# Antibody variants against a polymerase beta-like protein

The target is the polymerase, beta-like protein region protein from the Microgenomates group.

Target sequence: MTDPVAISKKFINELTTAGIPVTKVYLYGSYAKGNAKSYSDIDICIISPNLGKDLVDEMVKLRQISRRVDDRIEALPFGIDDIDNPYDPLAAEIRRFGTQINFSH

Starting Fv, with heavy (HC) and light (LC) chains each numbered sequentially: VH: QVQLQQPGAEVVKPGASVRLSCKASGYFFRTSIINWVKQRPGQGLEWIGNIIPFKGITNHNEKFKSKATLTADTSSSTAYMQLSSLTSDDSAVYYCARANLGKWPLEYWGQGTTLTVSS VL: DVQMTQSPASLSVSVGETVTITCRASENIDKELAWYQQKQGKSPQLLVYAASKLEAGVPSRFSGSGSGTQYSLKINSLQSEDFGSYYCQHVDLRPSTFGSGTKLEIK

All structures and binding effects described here are computed, not measured.

1. The first variant combines HC I52->H and HC K55->Y, and predicted binding is weaker. In the starting design, these CDR-H2 residues lie at a hydrophobic patch, with I52 grazing target V56 and K55 resting against target L55. The variant cannot be placed reliably on the target. Two rings may fit poorly here, but neither mutation is tested alone, and the starting design remains the parent sequence.

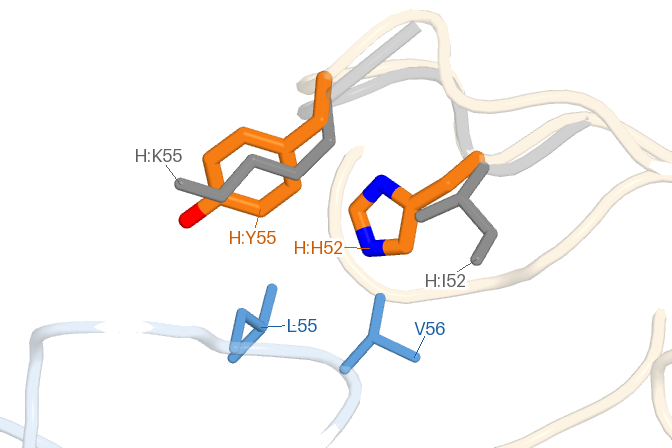
HC I52->H and K55->Y laid onto the earlier pose near target L55 and V56, with old side chains gray, new ones orange and target residues blue. Each close-up shows one of several predicted models, with close polar atoms joined by dashes; some don't hold up in repeat predictions, and the text doesn't count them.

2. HC R30->G, in CDR-H1, is favored by the calculation. The arginine's salt bridge with target D88 disappears, and glycine makes no lasting contact. However, CDR-H3 gains backbone hydrogen bonds, from HC L101 to target E74 and from HC G102 and K103 to target R63. Releasing the salt bridge may let that loop settle more closely. This variant becomes the parent sequence.

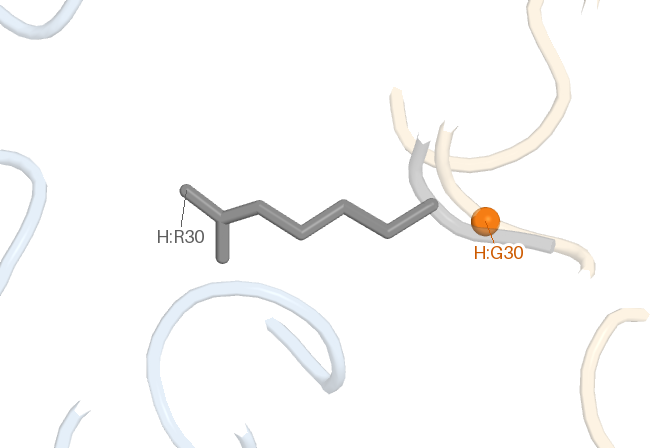
HC R30->G, with the old binder laid onto the new pose and no target residue near enough to draw.

3. With HC N100->D and HC G102->N in CDR-H3, predicted affinity is lower. N100 hydrogen-bonds to target D41 and E74, whereas aspartate keeps neither contact, plausibly because these acids repel it. N102 only brushes the target, without glycine's backbone bond to target R63. The pose shifts, and the backbone bonds of HC L101 and K103 also go. Both mutations are dropped.

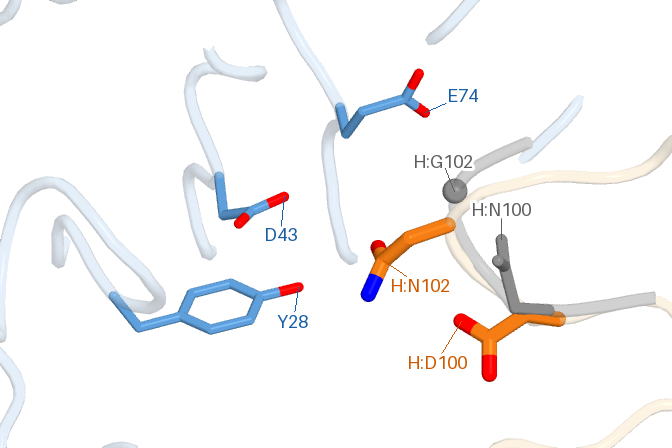
HC N100->D and G102->N near target Y28, D43 and E74, with the old binder laid onto the new pose.

4. HC W104->F gives a poorer predicted binder. This CDR-H3 tryptophan spans M59, V60 and R63 on a target helix, while the smaller phenylalanine reaches only R63. HC K103 gains a salt bridge with target D41, but backbone bonds to target E74 and R63 are lost. The larger ring seems necessary to cover this surface, and W104 stays.

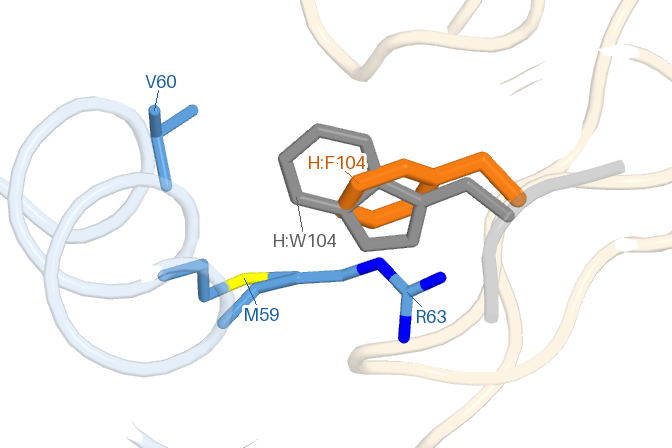
HC W104->F beside target M59, V60 and R63.

5. For HC I57->V in CDR-H2, predicted binding is essentially unchanged. Isoleucine lies against target L55, and valine, one carbon shorter, only skims target L55 and V56. That packing apparently contributes little. The parent sequence is kept.

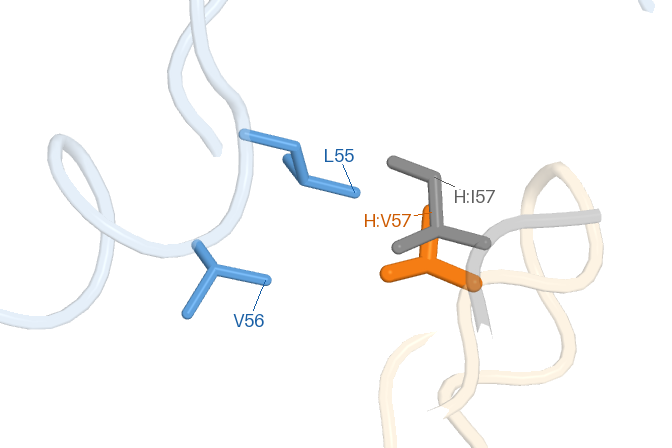
HC I57->V near target L55 and V56.

6. The predicted effect of HC I34->M in CDR-H1 is negative. Neither side chain makes a lasting target contact, so the cause is probably indirect, perhaps altered support for the loops. LC Y49 gains a hydrogen bond to target D71, while HC F54 loses its packing against target L55 and HC K103 its backbone bond to target R63. Isoleucine is retained.

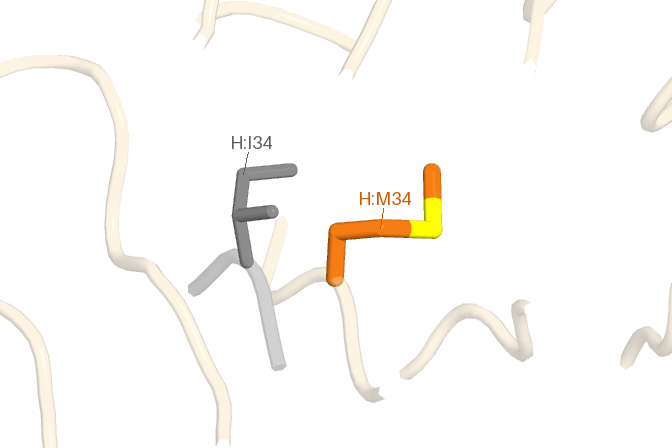
HC I34->M, with no target residue within drawing range.

7. Together, HC K55->R, HC I57->V and LC K53->N yield stronger predicted binding. Arginine preserves lysine's packing against target L55 and adds salt bridges with target D82 and D88, which suit its broad, charged tip. V57 again loosens contact with target L55, and N53 in CDR-L2 gives up a salt bridge with target D71. Elsewhere, HC K103 pairs with target D41, though two CDR-H3 backbone bonds are lost. The arginine is a plausible source of the gain, but it is not isolated. All three mutations enter the parent sequence.

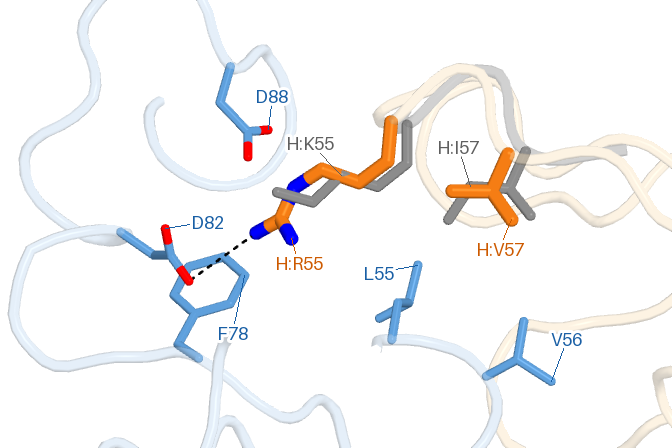
HC K55->R and I57->V among target L55, V56, F78, D82 and D88.

8. HC L101->I in CDR-H3 is disfavored by the calculation. Both residues lie against target M59, so the contacts do not explain the difference. Isoleucine branches closer to the backbone and may suit the loop's shape less well. Leucine stays.

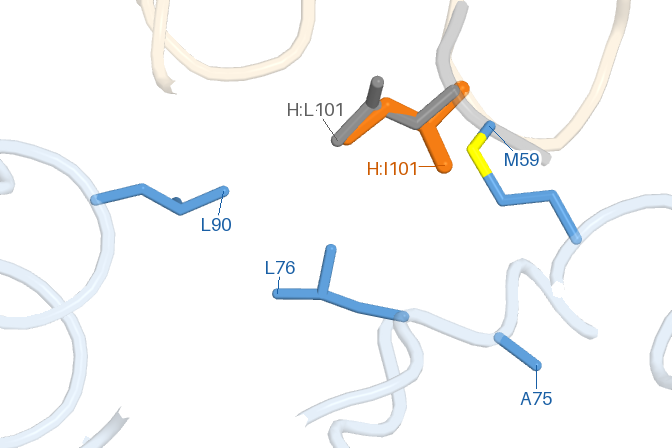
HC L101->I amid target M59, A75, L76 and L90.

9. Predicted affinity is higher with HC T31->S and HC E107->P. In CDR-H1, serine retains only a trace of threonine's contact with target L90. In CDR-H3, neither residue at 107 engages the target consistently, so no new contact accounts for the result. Proline may stiffen the loop, and it removes a negative charge that lay near target D41 in the starting design. The pair is carried forward.

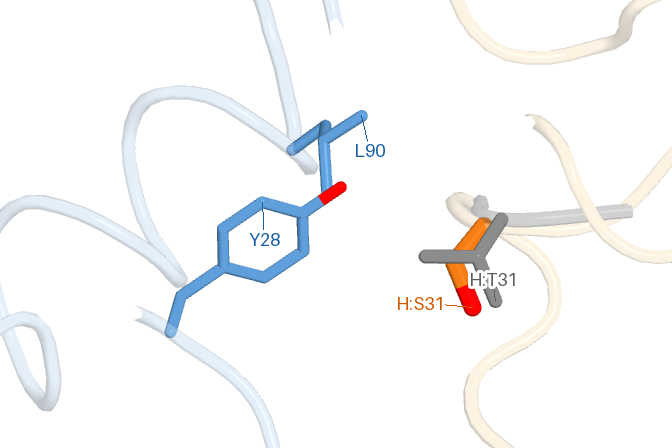
HC T31->S near target Y28 and L90.

10. The variant with HC W104->N and LC R94->M is a much poorer predicted binder. In the parent sequence, W104 covers target M59, V60 and R63, while R94 in CDR-L3 leans on target V56 and forms a salt bridge with target D57. The variant has no dependable binding pose. Removing a large hydrophobic surface and a charge pair together probably costs too much, and both mutations are discarded.

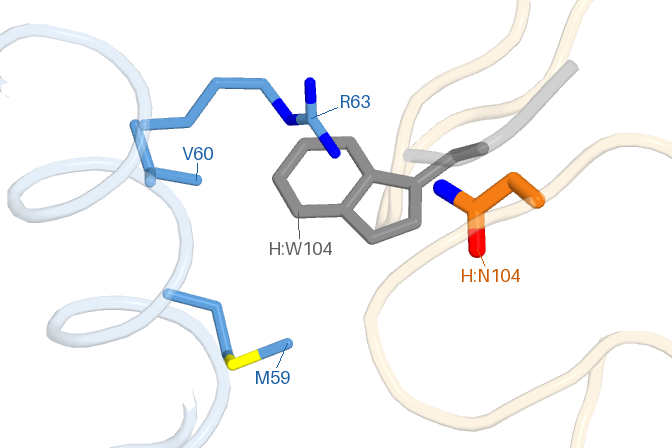
HC W104->N with target M59, V60 and R63.

11. HC N100->G has a positive predicted effect. Asparagine's hydrogen bonding at the target's acidic patch is lost, leaving only a faint contact with target E74. In exchange, HC L101 regains its backbone bond to target E74, HC K103 bonds to the backbone of target D71, and HC I52 meets target M59. Glycine may give CDR-H3 room to seat itself, without the charge that aspartate brought. The parent sequence now includes G100.

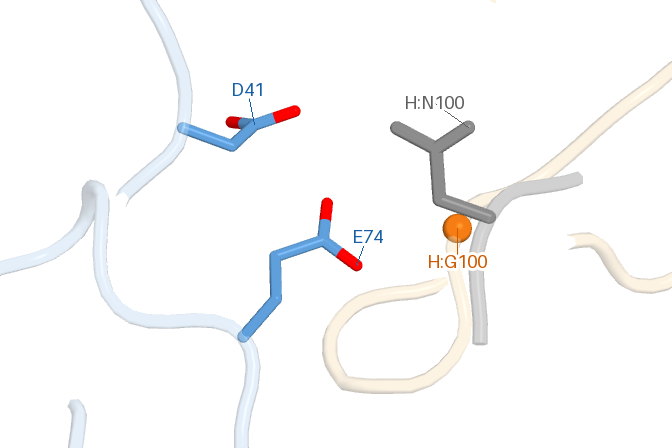
HC N100->G beside target D41 and E74.

12. The calculation favors HC P53->V combined with LC D92->A. Neither proline nor valine at this CDR-H2 position holds a target contact, and alanine in CDR-L3 loses aspartate's marginal contact with target V60. The contacts leave the gain unexplained, though removing a charge beside a hydrophobic residue could help. Both mutations are kept.

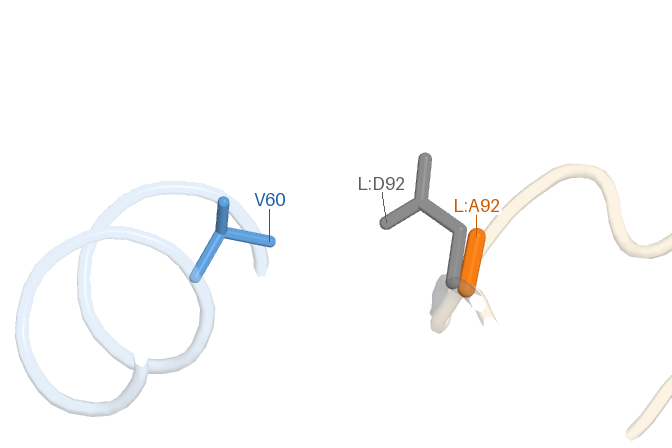
LC D92->A near target V60.

13. Predicted binding is weaker for HC I52->V with HC G102->V. Shortening residue 52 preserves contact with target M59 but loses target L55. V102 keeps the backbone bond that glycine now makes to target E74 and adds packing against target M59, R63, E74 and A75. Its neighbors give ground, however: HC L101 trades target M59 for L76, and HC K103 stops packing against target R63. The added bulk may displace them, although either mutation could be responsible. The parent sequence stands.

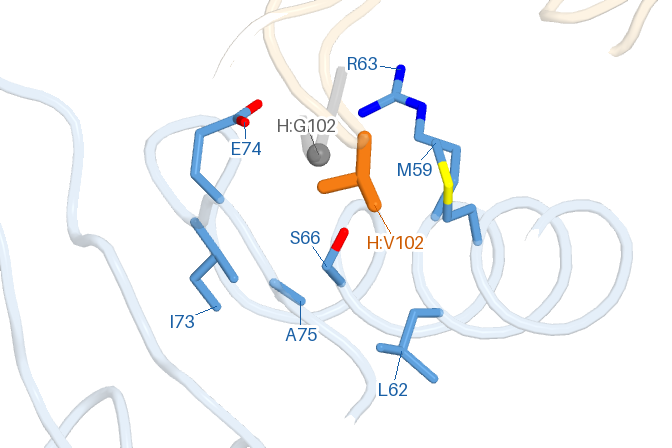
HC G102->V surrounded by target M59, R63, E74 and A75.

14. With HC L101->W and LC R94->G, predicted affinity is much lower. Tryptophan keeps leucine's contacts with target M59 and E74, extends along target A75, L76 and P77, and hydrogen-bonds to the A75 backbone. Glycine forfeits arginine's contacts with target V56 and D57, and HC K103 loses its hold on target R63 and D71. Losing R94 may outweigh the new packing, or the tryptophan may crowd the loop. Neither mutation is adopted.

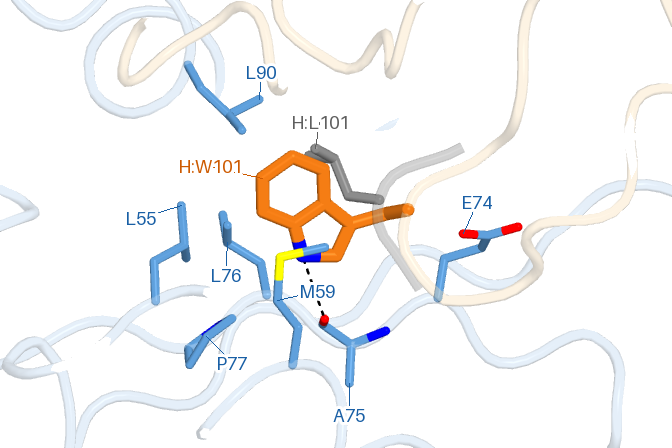
HC L101->W against target M59 and residues E74 through P77.

15. LC E32->L in CDR-L1 is disfavored by the calculation. Glutamate forms salt bridges with target R63 and R67, whereas leucine preserves only the packing against R67. This basic patch appears to need an opposite charge, so E32 remains.

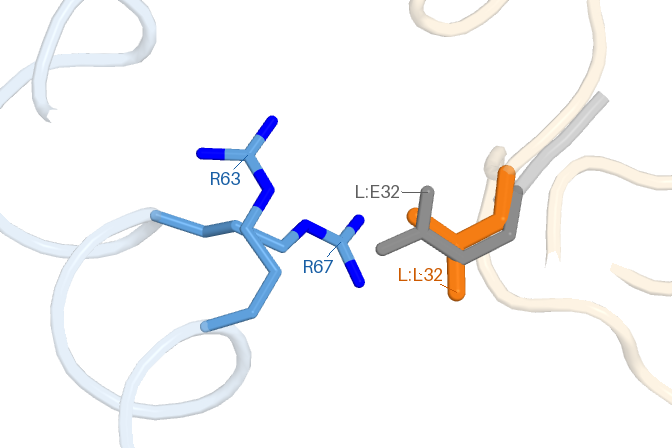
LC E32->L facing target R63 and R67.

The best design overall is variant 12, a much better predicted binder than the starting Fv, with a confidently modelled interface. It carries HC R30->G, T31->S, P53->V, K55->R, I57->V, N100->G and E107->P, plus LC K53->N and D92->A.

Final sequence: VH: QVQLQQPGAEVVKPGASVRLSCKASGYFFGSSIINWVKQRPGQGLEWIGNIIVFRGVTNHNEKFKSKATLTADTSSSTAYMQLSSLTSDDSAVYYCARAGLGKWPLPYWGQGTTLTVSS VL: DVQMTQSPASLSVSVGETVTITCRASENIDKELAWYQQKQGKSPQLLVYAASNLEAGVPSRFSGSGSGTQYSLKINSLQSEDFGSYYCQHVALRPSTFGSGTKLEIK

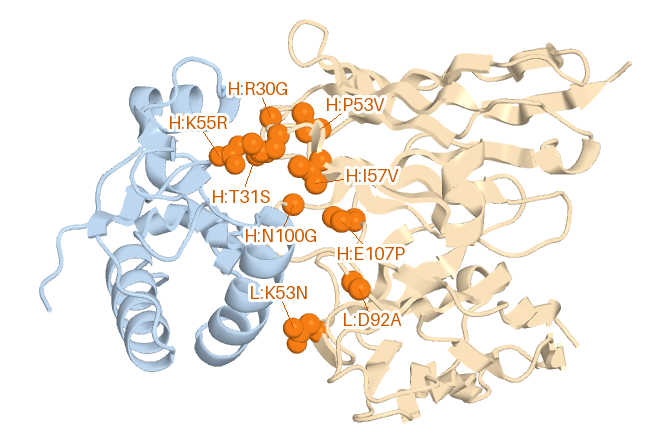
The final complex, with the target pale blue, the binder pale orange and side chains that differ from the start as orange spheres.

Against this target, the predictions favor a hydrophobic center flanked by matched charges. HC W104 provides a large ring over target M59, V60 and R63, supported by aliphatic HC I52, HC L101 and LC L93 around target M59. Aromatic HC F28 and F54 cover the patch around target L90. The preferred charges are an acid at LC 32 for target R63 and R67, arginine at LC 94 for target D57, arginine at HC 55 for target D82 and D88, and lysine at HC 103 for target D41. Glycines at HC 100 and 102 appear to help the CDR-H3 backbone bond to target E74.

The calculations argue against shrinking HC W104, neutralizing LC E32, or making the seemingly mild changes HC L101->I and I34->M. With less certainty, because these were tested only in combinations, they also discourage replacing LC R94, placing an acid at HC 100, and adding bulk at HC 101 or 102.